Reshaping a minibinder against an archaeal DUF192 protein

The target is a DUF192 domain-containing protein from Archaea, possibly a single domain of it: MIEIQTEDKTVTAEVADNILKRALGLSFRTKGKMLFKFRRDTSAAIDMMLMRDSLYLYFMNSEKEVIHAENAEPWYKLPRRLLHRPDENYRYLLESFEELDIEEGEELEF

The starting design is an 87-residue minibinder: DEEEYEEFLEELFDIIEEDGLDFLKEFVKNSPKLKGKFSKKQVRKILKEALKEFKKVAKKTSGYAIFNAFKKILVRVLEKYLKKAKQ

Backbone model:
Amino acid sequence: MIEIQTEDKTVTAEVADNILKRALGLSFRTKGKMLFKFRRDTSAAIDMMLMRDSLYLYFMNSEKEVIHAENAEPWYKLPRRLLHRPDENYRYLLESFEELDIEEGEELEF
Amino acid sequence: DEEEYEEFLEELFDIIEEDGLDFLKEFVKNSPKLKGKFSKKQVRKILKEALKEFKKVAKKTSGYAIFNAFKKILVRVLEKYLKKAKQ
Repeated sequence: MIEIQTEDKTVTAEVADNILKRALGLSFRTKGKMLFKFRRDTSAAIDMMLMRDSLYLYFMNSEKEVIHAENAEPWYKLPRRLLHRPDENYRYLLESFEELDIEEGEELEF
Repeated sequence: DEEEYEEFLEELFDIIEEDGLDFLKEFVKNSPKLKGKFSKKQVRKILKEALKEFKKVAKKTSGYAIFNAFKKILVRVLEKYLKKAKQ
């Protein structure tokens, strides 16, 4: 678990710091938060195939500034978008079943 | 390192088998195209078949993206059973 400082509060999340967490993320779960740290900027798309509920996705650049935030729906709801990717490369991703009231442009500390 | 990777695979297989069944039941139940097409026994068979095939692939291929192979296999097996099921 790690503490993430936002403008309004401290958020606690798991870190995807082993192979299993990086592979699964929040798949099959109904609650929780997970922070992904990439070794370099990436353009990888996020899919919601094995998610049981919607996720709030917070994409951050290397400065830990949120460049894109969105609510992504699981595939079983037949959402319009199956893959989620910001327009810019990103370095960090915070996934959460709860809305965290984090705004685009906000710089997080962790 | 190779031992750590094998432990990762064993944990992944266990999680798919244990948690994946409840997920797949809900996935089938709530998906408009799949609703009402499969019995509880058929859902279990779909997962077992997908996991069995995934285990074969995981023995011949390695890497952090291995879980994506399971996702592709699950879609293929679902489609197979859907074709066998009546509308």

The binder's first helix lays Phe8, Leu12, Ile15 and Phe23 along a hydrophobic strip formed by the target's Ile19, Leu20, Ala23, Leu24, Phe28 and Leu50. From the binder's third helix, Phe67 joins this cluster, while Lys71 forms a salt bridge with target Asp47.

Every structure and binding effect here comes from computation rather than measurement. Each step makes substitutions in the best design so far, called the template.

Problem: What does Phe27Ile do in the first helix?

Solution: Computed binding goes up, and this variant becomes the template. Isoleucine keeps the contact with target Tyr76, and binder Ser31 now meets that tyrosine and hydrogen-bonds to its backbone. The smaller side chain may let the neighboring loop settle closer.

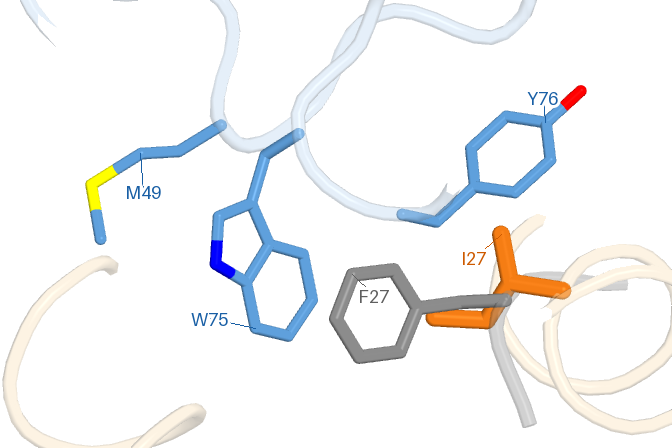
Phe27Ile, with the old side chain in gray, the new one in orange, and target Met49, Trp75 and Tyr76 in blue. Dashes in these pictures mark polar contacts in a single prediction; the description keeps to bonds found in a majority of the models.

Problem: How does Phe23Arg fare, one turn earlier?

Solution: It scores far below the template, with no reliable bound arrangement. Phenylalanine lies against target Phe28, Leu50 and Arg52, so arginine probably brings positive charge into a greasy site beside another positive charge.

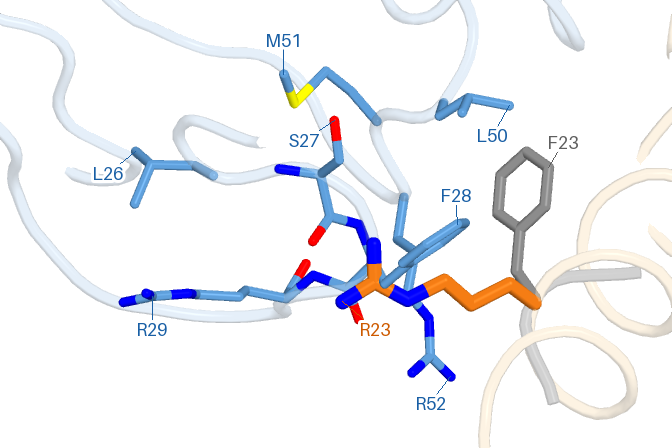
Phe23Arg laid onto the earlier pose, near target Phe28, Leu50 and Arg52.

Problem: What follows from Leu78Trp in the third helix?

Solution: The modelled interaction gets weaker, so leucine stays. Tryptophan rests against target Trp75, which leucine only grazes, but binder Phe70 loses target Leu50. The added bulk may gain one contact at the expense of a more useful one.

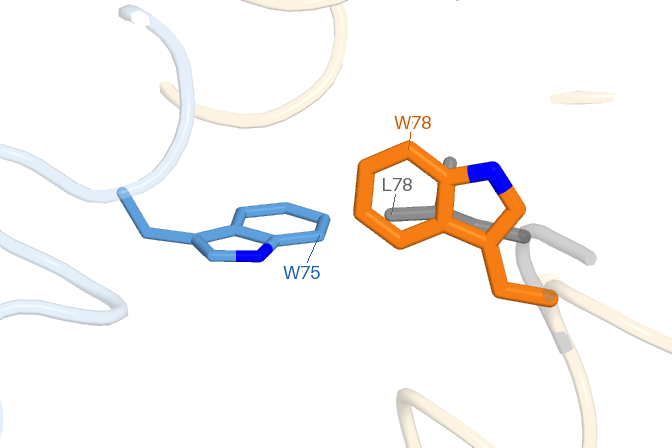
Leu78Trp beside target Trp75.

Problem: What happens with Ile15Leu in the first helix?

Solution: Computed binding drops steeply, and the binder cannot be placed with confidence. Isoleucine fits among target Leu20, Leu24 and Phe28. Leucine is the same size but branches differently, which suggests that shape matters here.

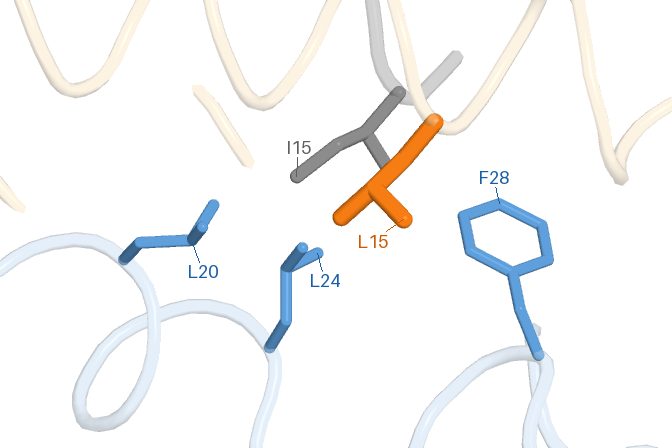
Ile15Leu with target Leu20, Leu24 and Phe28.

Problem: What is the effect of Glu11Asp, on the same helix?

Solution: The predicted effect is about neutral, and the template stands. Both acidic side chains lean on target Leu20, so the extra length of glutamate seems to matter little.

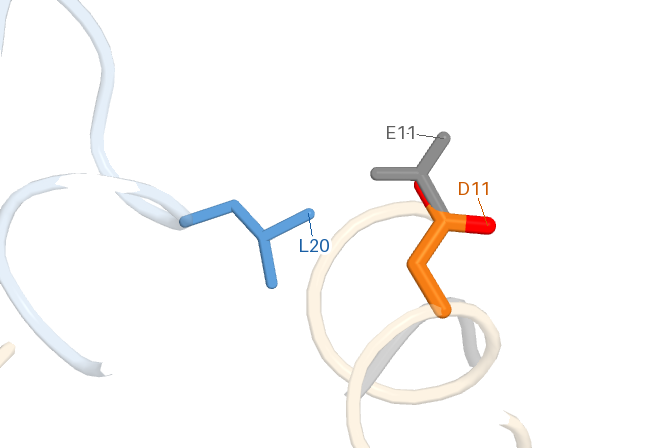
Glu11Asp next to target Leu20.

Problem: What does Glu4Phe do near the binder's N-terminus?

Solution: The variant scores far below the template and has no dependable pose. Glutamate only brushes target Ile19, so the contacts do not explain a loss this large.

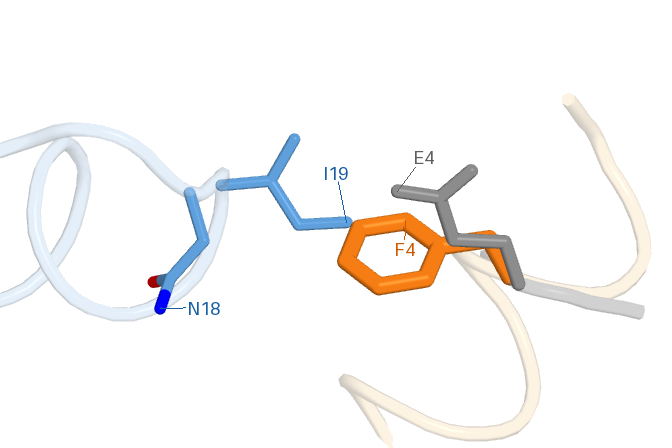
Glu4Phe overlaid on the earlier pose, with target Asn18 and Ile19.

Problem: How does Val75Arg fare in the third helix?

Solution: The modelled interaction gets stronger, and arginine is carried forward. Valine touches target Met49, whereas arginine reaches target Trp75. Its long chain and flat, charged tip plausibly suit the aromatic ring.

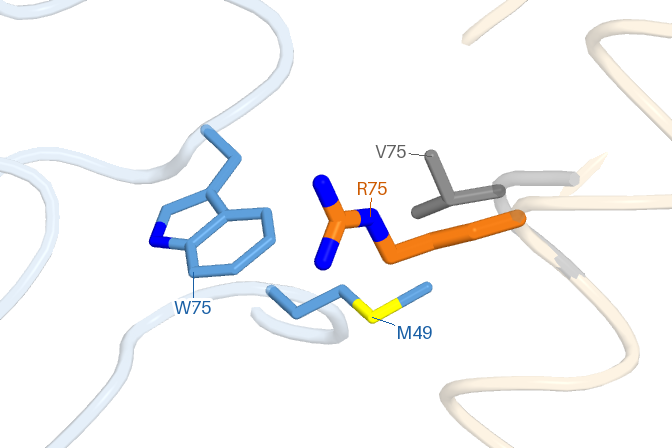
Val75Arg with target Met49 and Trp75.

Problem: What follows from Gly20Phe in the first helix?

Solution: The predicted effect is strongly negative. The new ring meets target Phe28, which glycine hardly reaches, but binder Ile15 loses that same residue. Binder Lys71 trades its salt bridge with target Asp47 for a backbone hydrogen bond, while binder Arg75 takes over the bridge and touches target Leu82. Despite these gains, the ring may be wedging apart a close fit.

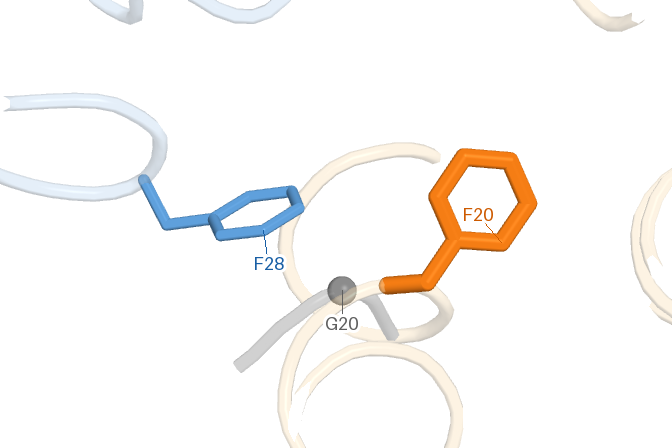
Gly20Phe beside target Phe28.

Problem: What happens with Glu26Ala, further along that helix?

Solution: Computed binding is essentially unchanged, so glutamate stays. Its salt bridge with target Arg52 gives way to a glancing contact, suggesting that this charge pair contributes little overall.

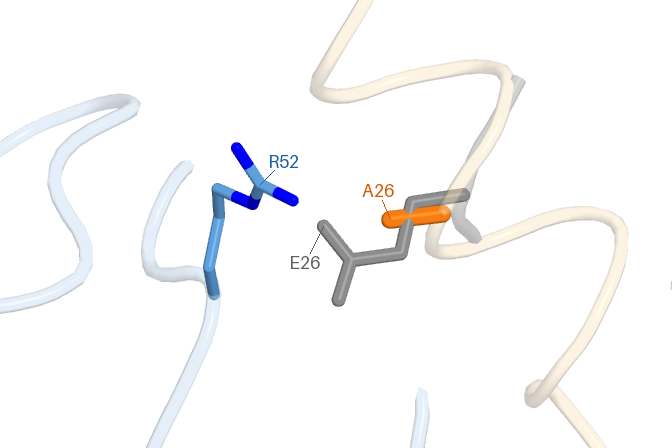
Glu26Ala next to target Arg52.

Problem: What do Ser31Phe in the loop and Lys71Met in the third helix do together?

Solution: The pair scores far below the template, leaving the binder's placement uncertain. Serine hydrogen-bonds to the backbone of target Tyr76, while lysine pairs with target Asp47 and lies along Met49 and Leu50. Neither new side chain can form such polar links, though either substitution could be responsible.

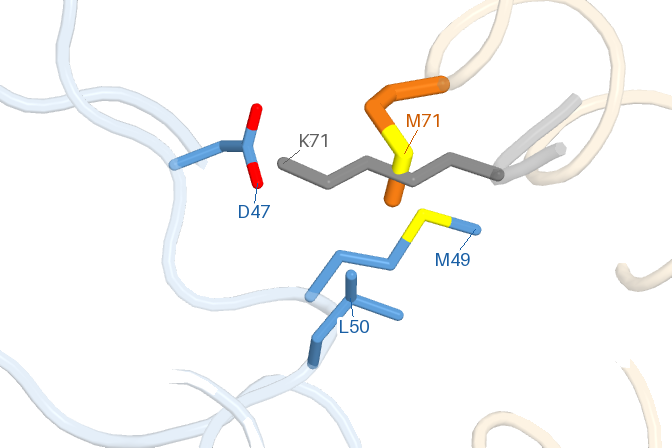
Lys71Met with target Asp47, Met49 and Leu50.

Problem: How do Phe8Asp in the first helix and Phe70Leu in the third fare?

Solution: Computed binding goes down, and neither is kept. Binder Phe8 covers target Ile19, Leu20 and Ala23, but aspartate retains only Leu20. Binder position 70 still meets target Leu50. The binder's Leu9 and Ile66 pick up target Ile19 and its Leu12 gains target Ala23, while its Ile15 loses target Leu24 and Phe28 and its Asn30 loses target Tyr76. Charge on the hydrophobic strip is a plausible cost, but the two effects cannot be separated.

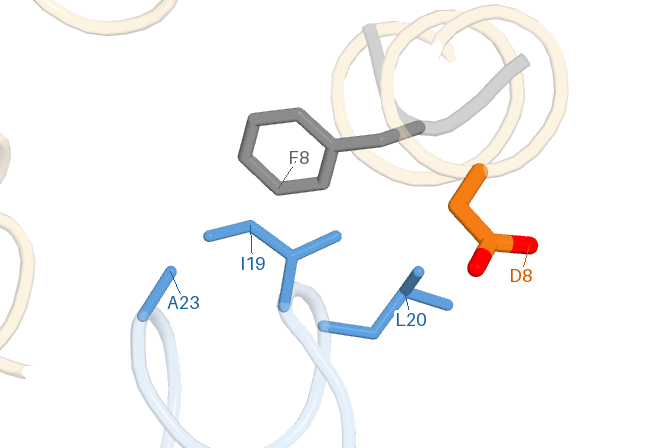
Phe8Asp with target Ile19, Leu20 and Ala23.

Problem: What does Phe23Arg do now that the template carries Arg75?

Solution: The modelled interaction again gets much weaker, with no trustworthy pose. Losing the ring against target Phe28, Leu50 and Arg52 remains the likely cause.

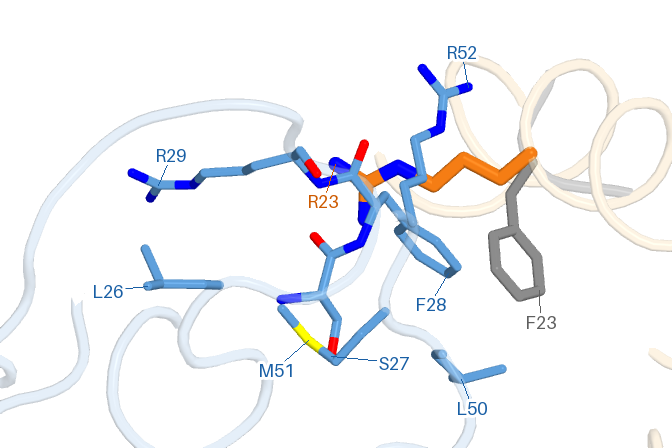
Phe23Arg superimposed on the earlier pose, with target Phe28, Leu50 and Arg52.

Problem: What is the effect of Leu12Trp in the first helix?

Solution: Computed binding falls sharply, and no convincing complex emerges. Leucine nestles against target Leu20 and Leu24, where there is probably too little room for tryptophan's double ring.

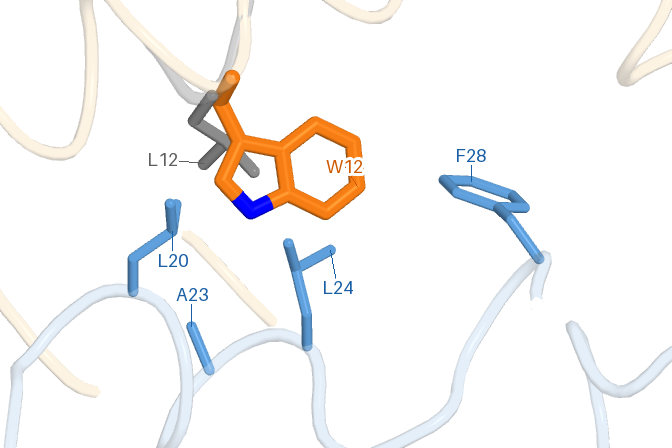
Leu12Trp laid onto the earlier pose, with target Leu20, Ala23, Leu24 and Phe28.

Problem: What happens with Gly20Tyr?

Solution: It scores far below the template and cannot be positioned reliably. Both aromatic replacements for this glycine fare badly, suggesting that space beside target Phe28 is tight.

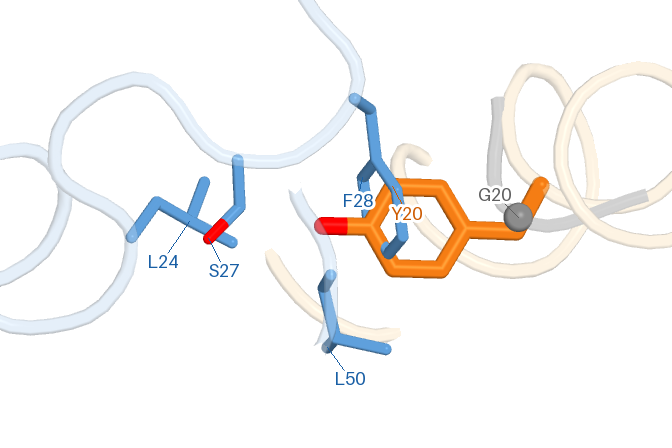
Gly20Tyr overlaid on the earlier pose, with target Leu24, Ser27, Phe28 and Leu50.

Problem: What follows from Asp19Ser and Glu26Phe, both in the first helix?

Solution: The predicted effect is positive, and both enter the template. Serine preserves the contact with target Phe28. Phenylalanine gives up the salt bridge to target Arg52 and instead lies against both Arg52 and Tyr76, whose flat groups can suit a ring. Binder Leu34 gains target Trp75, and binder Arg75 takes over the salt bridge to target Asp47 as binder Lys71 switches to a backbone hydrogen bond there. Neither substitution can be credited alone.

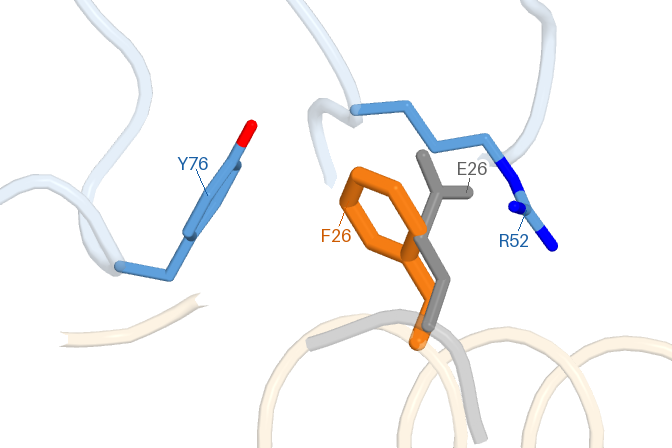
Glu26Phe with target Arg52 and Tyr76.

Problem: What do Ser31Leu in the loop and Arg75Ile in the third helix do together?

Solution: The modelled interaction gets far weaker, and the pose becomes uncertain. Leucine lacks a hydroxyl to offer the backbone of target Tyr76. Isoleucine has neither arginine's charge for target Asp47 nor its reach across target Met49, Trp75 and Leu82. Either loss, or both, may matter.

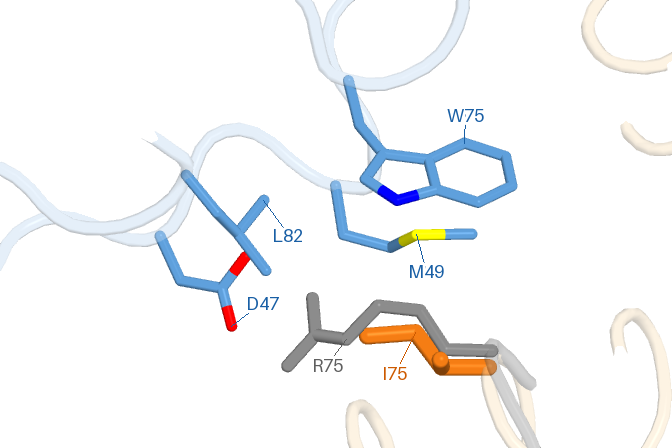
Arg75Ile laid onto the earlier pose, with target Asp47, Met49, Trp75 and Leu82.

Problem: How does Phe23Arg fare with binder Ser19 and Phe26 as neighbors?

Solution: Computed binding again goes far down, without a credible pose. Even with new neighbors, the site formed by target Phe28, Leu50 and Arg52 appears to prefer an uncharged ring.

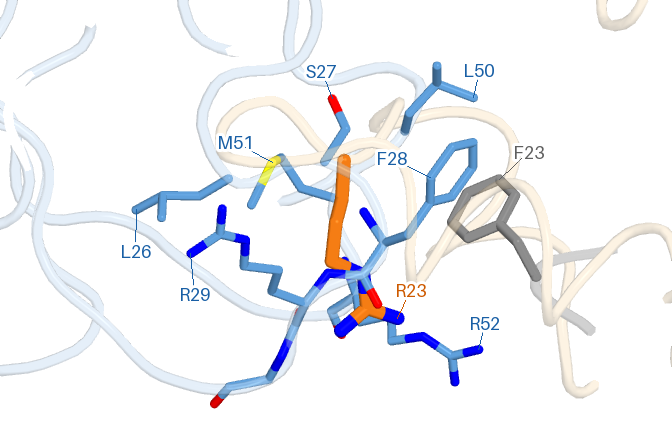
Phe23Arg overlaid on the earlier pose, near target Phe28, Leu50 and Arg52.

The best design carries Asp19Ser, Glu26Phe, Phe27Ile and Val75Arg. It scores far above the start and has a confidently predicted interface: DEEEYEEFLEELFDIIEESGLDFLKFIVKNSPKLKGKFSKKQVRKILKEALKEFKKVAKKTSGYAIFNAFKKILRRVLEKYLKKAKQ

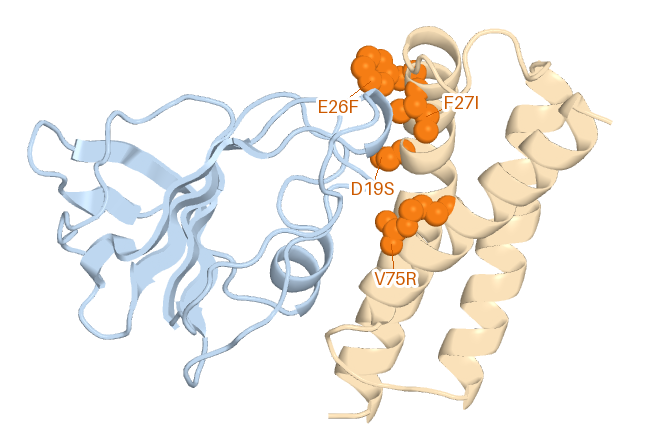
The whole final complex, with the target in pale blue, the binder in pale orange, and side chains that differ from the start as orange spheres.

The predictions favor a binder that covers the target's hydrophobic strip with closely fitting nonpolar side chains, here its Phe8, Leu12, Ile15, Phe23 and Phe67. Around target Tyr76, they favor isoleucine at binder position 27, with a small, hydrogen-bonding Ser31 nearby and Phe26 introduced together with Ser19. On the binder's third helix, long, positive Lys71 and Arg75 engage target Asp47 and the nonpolar surface beside it.

The predictions argue against charge at binder position 23, altered branching at 15, and large aromatic rings at 4, 12, 20 or 78. An added contact is a poor guide by itself, since it can come at the cost of packing already in place.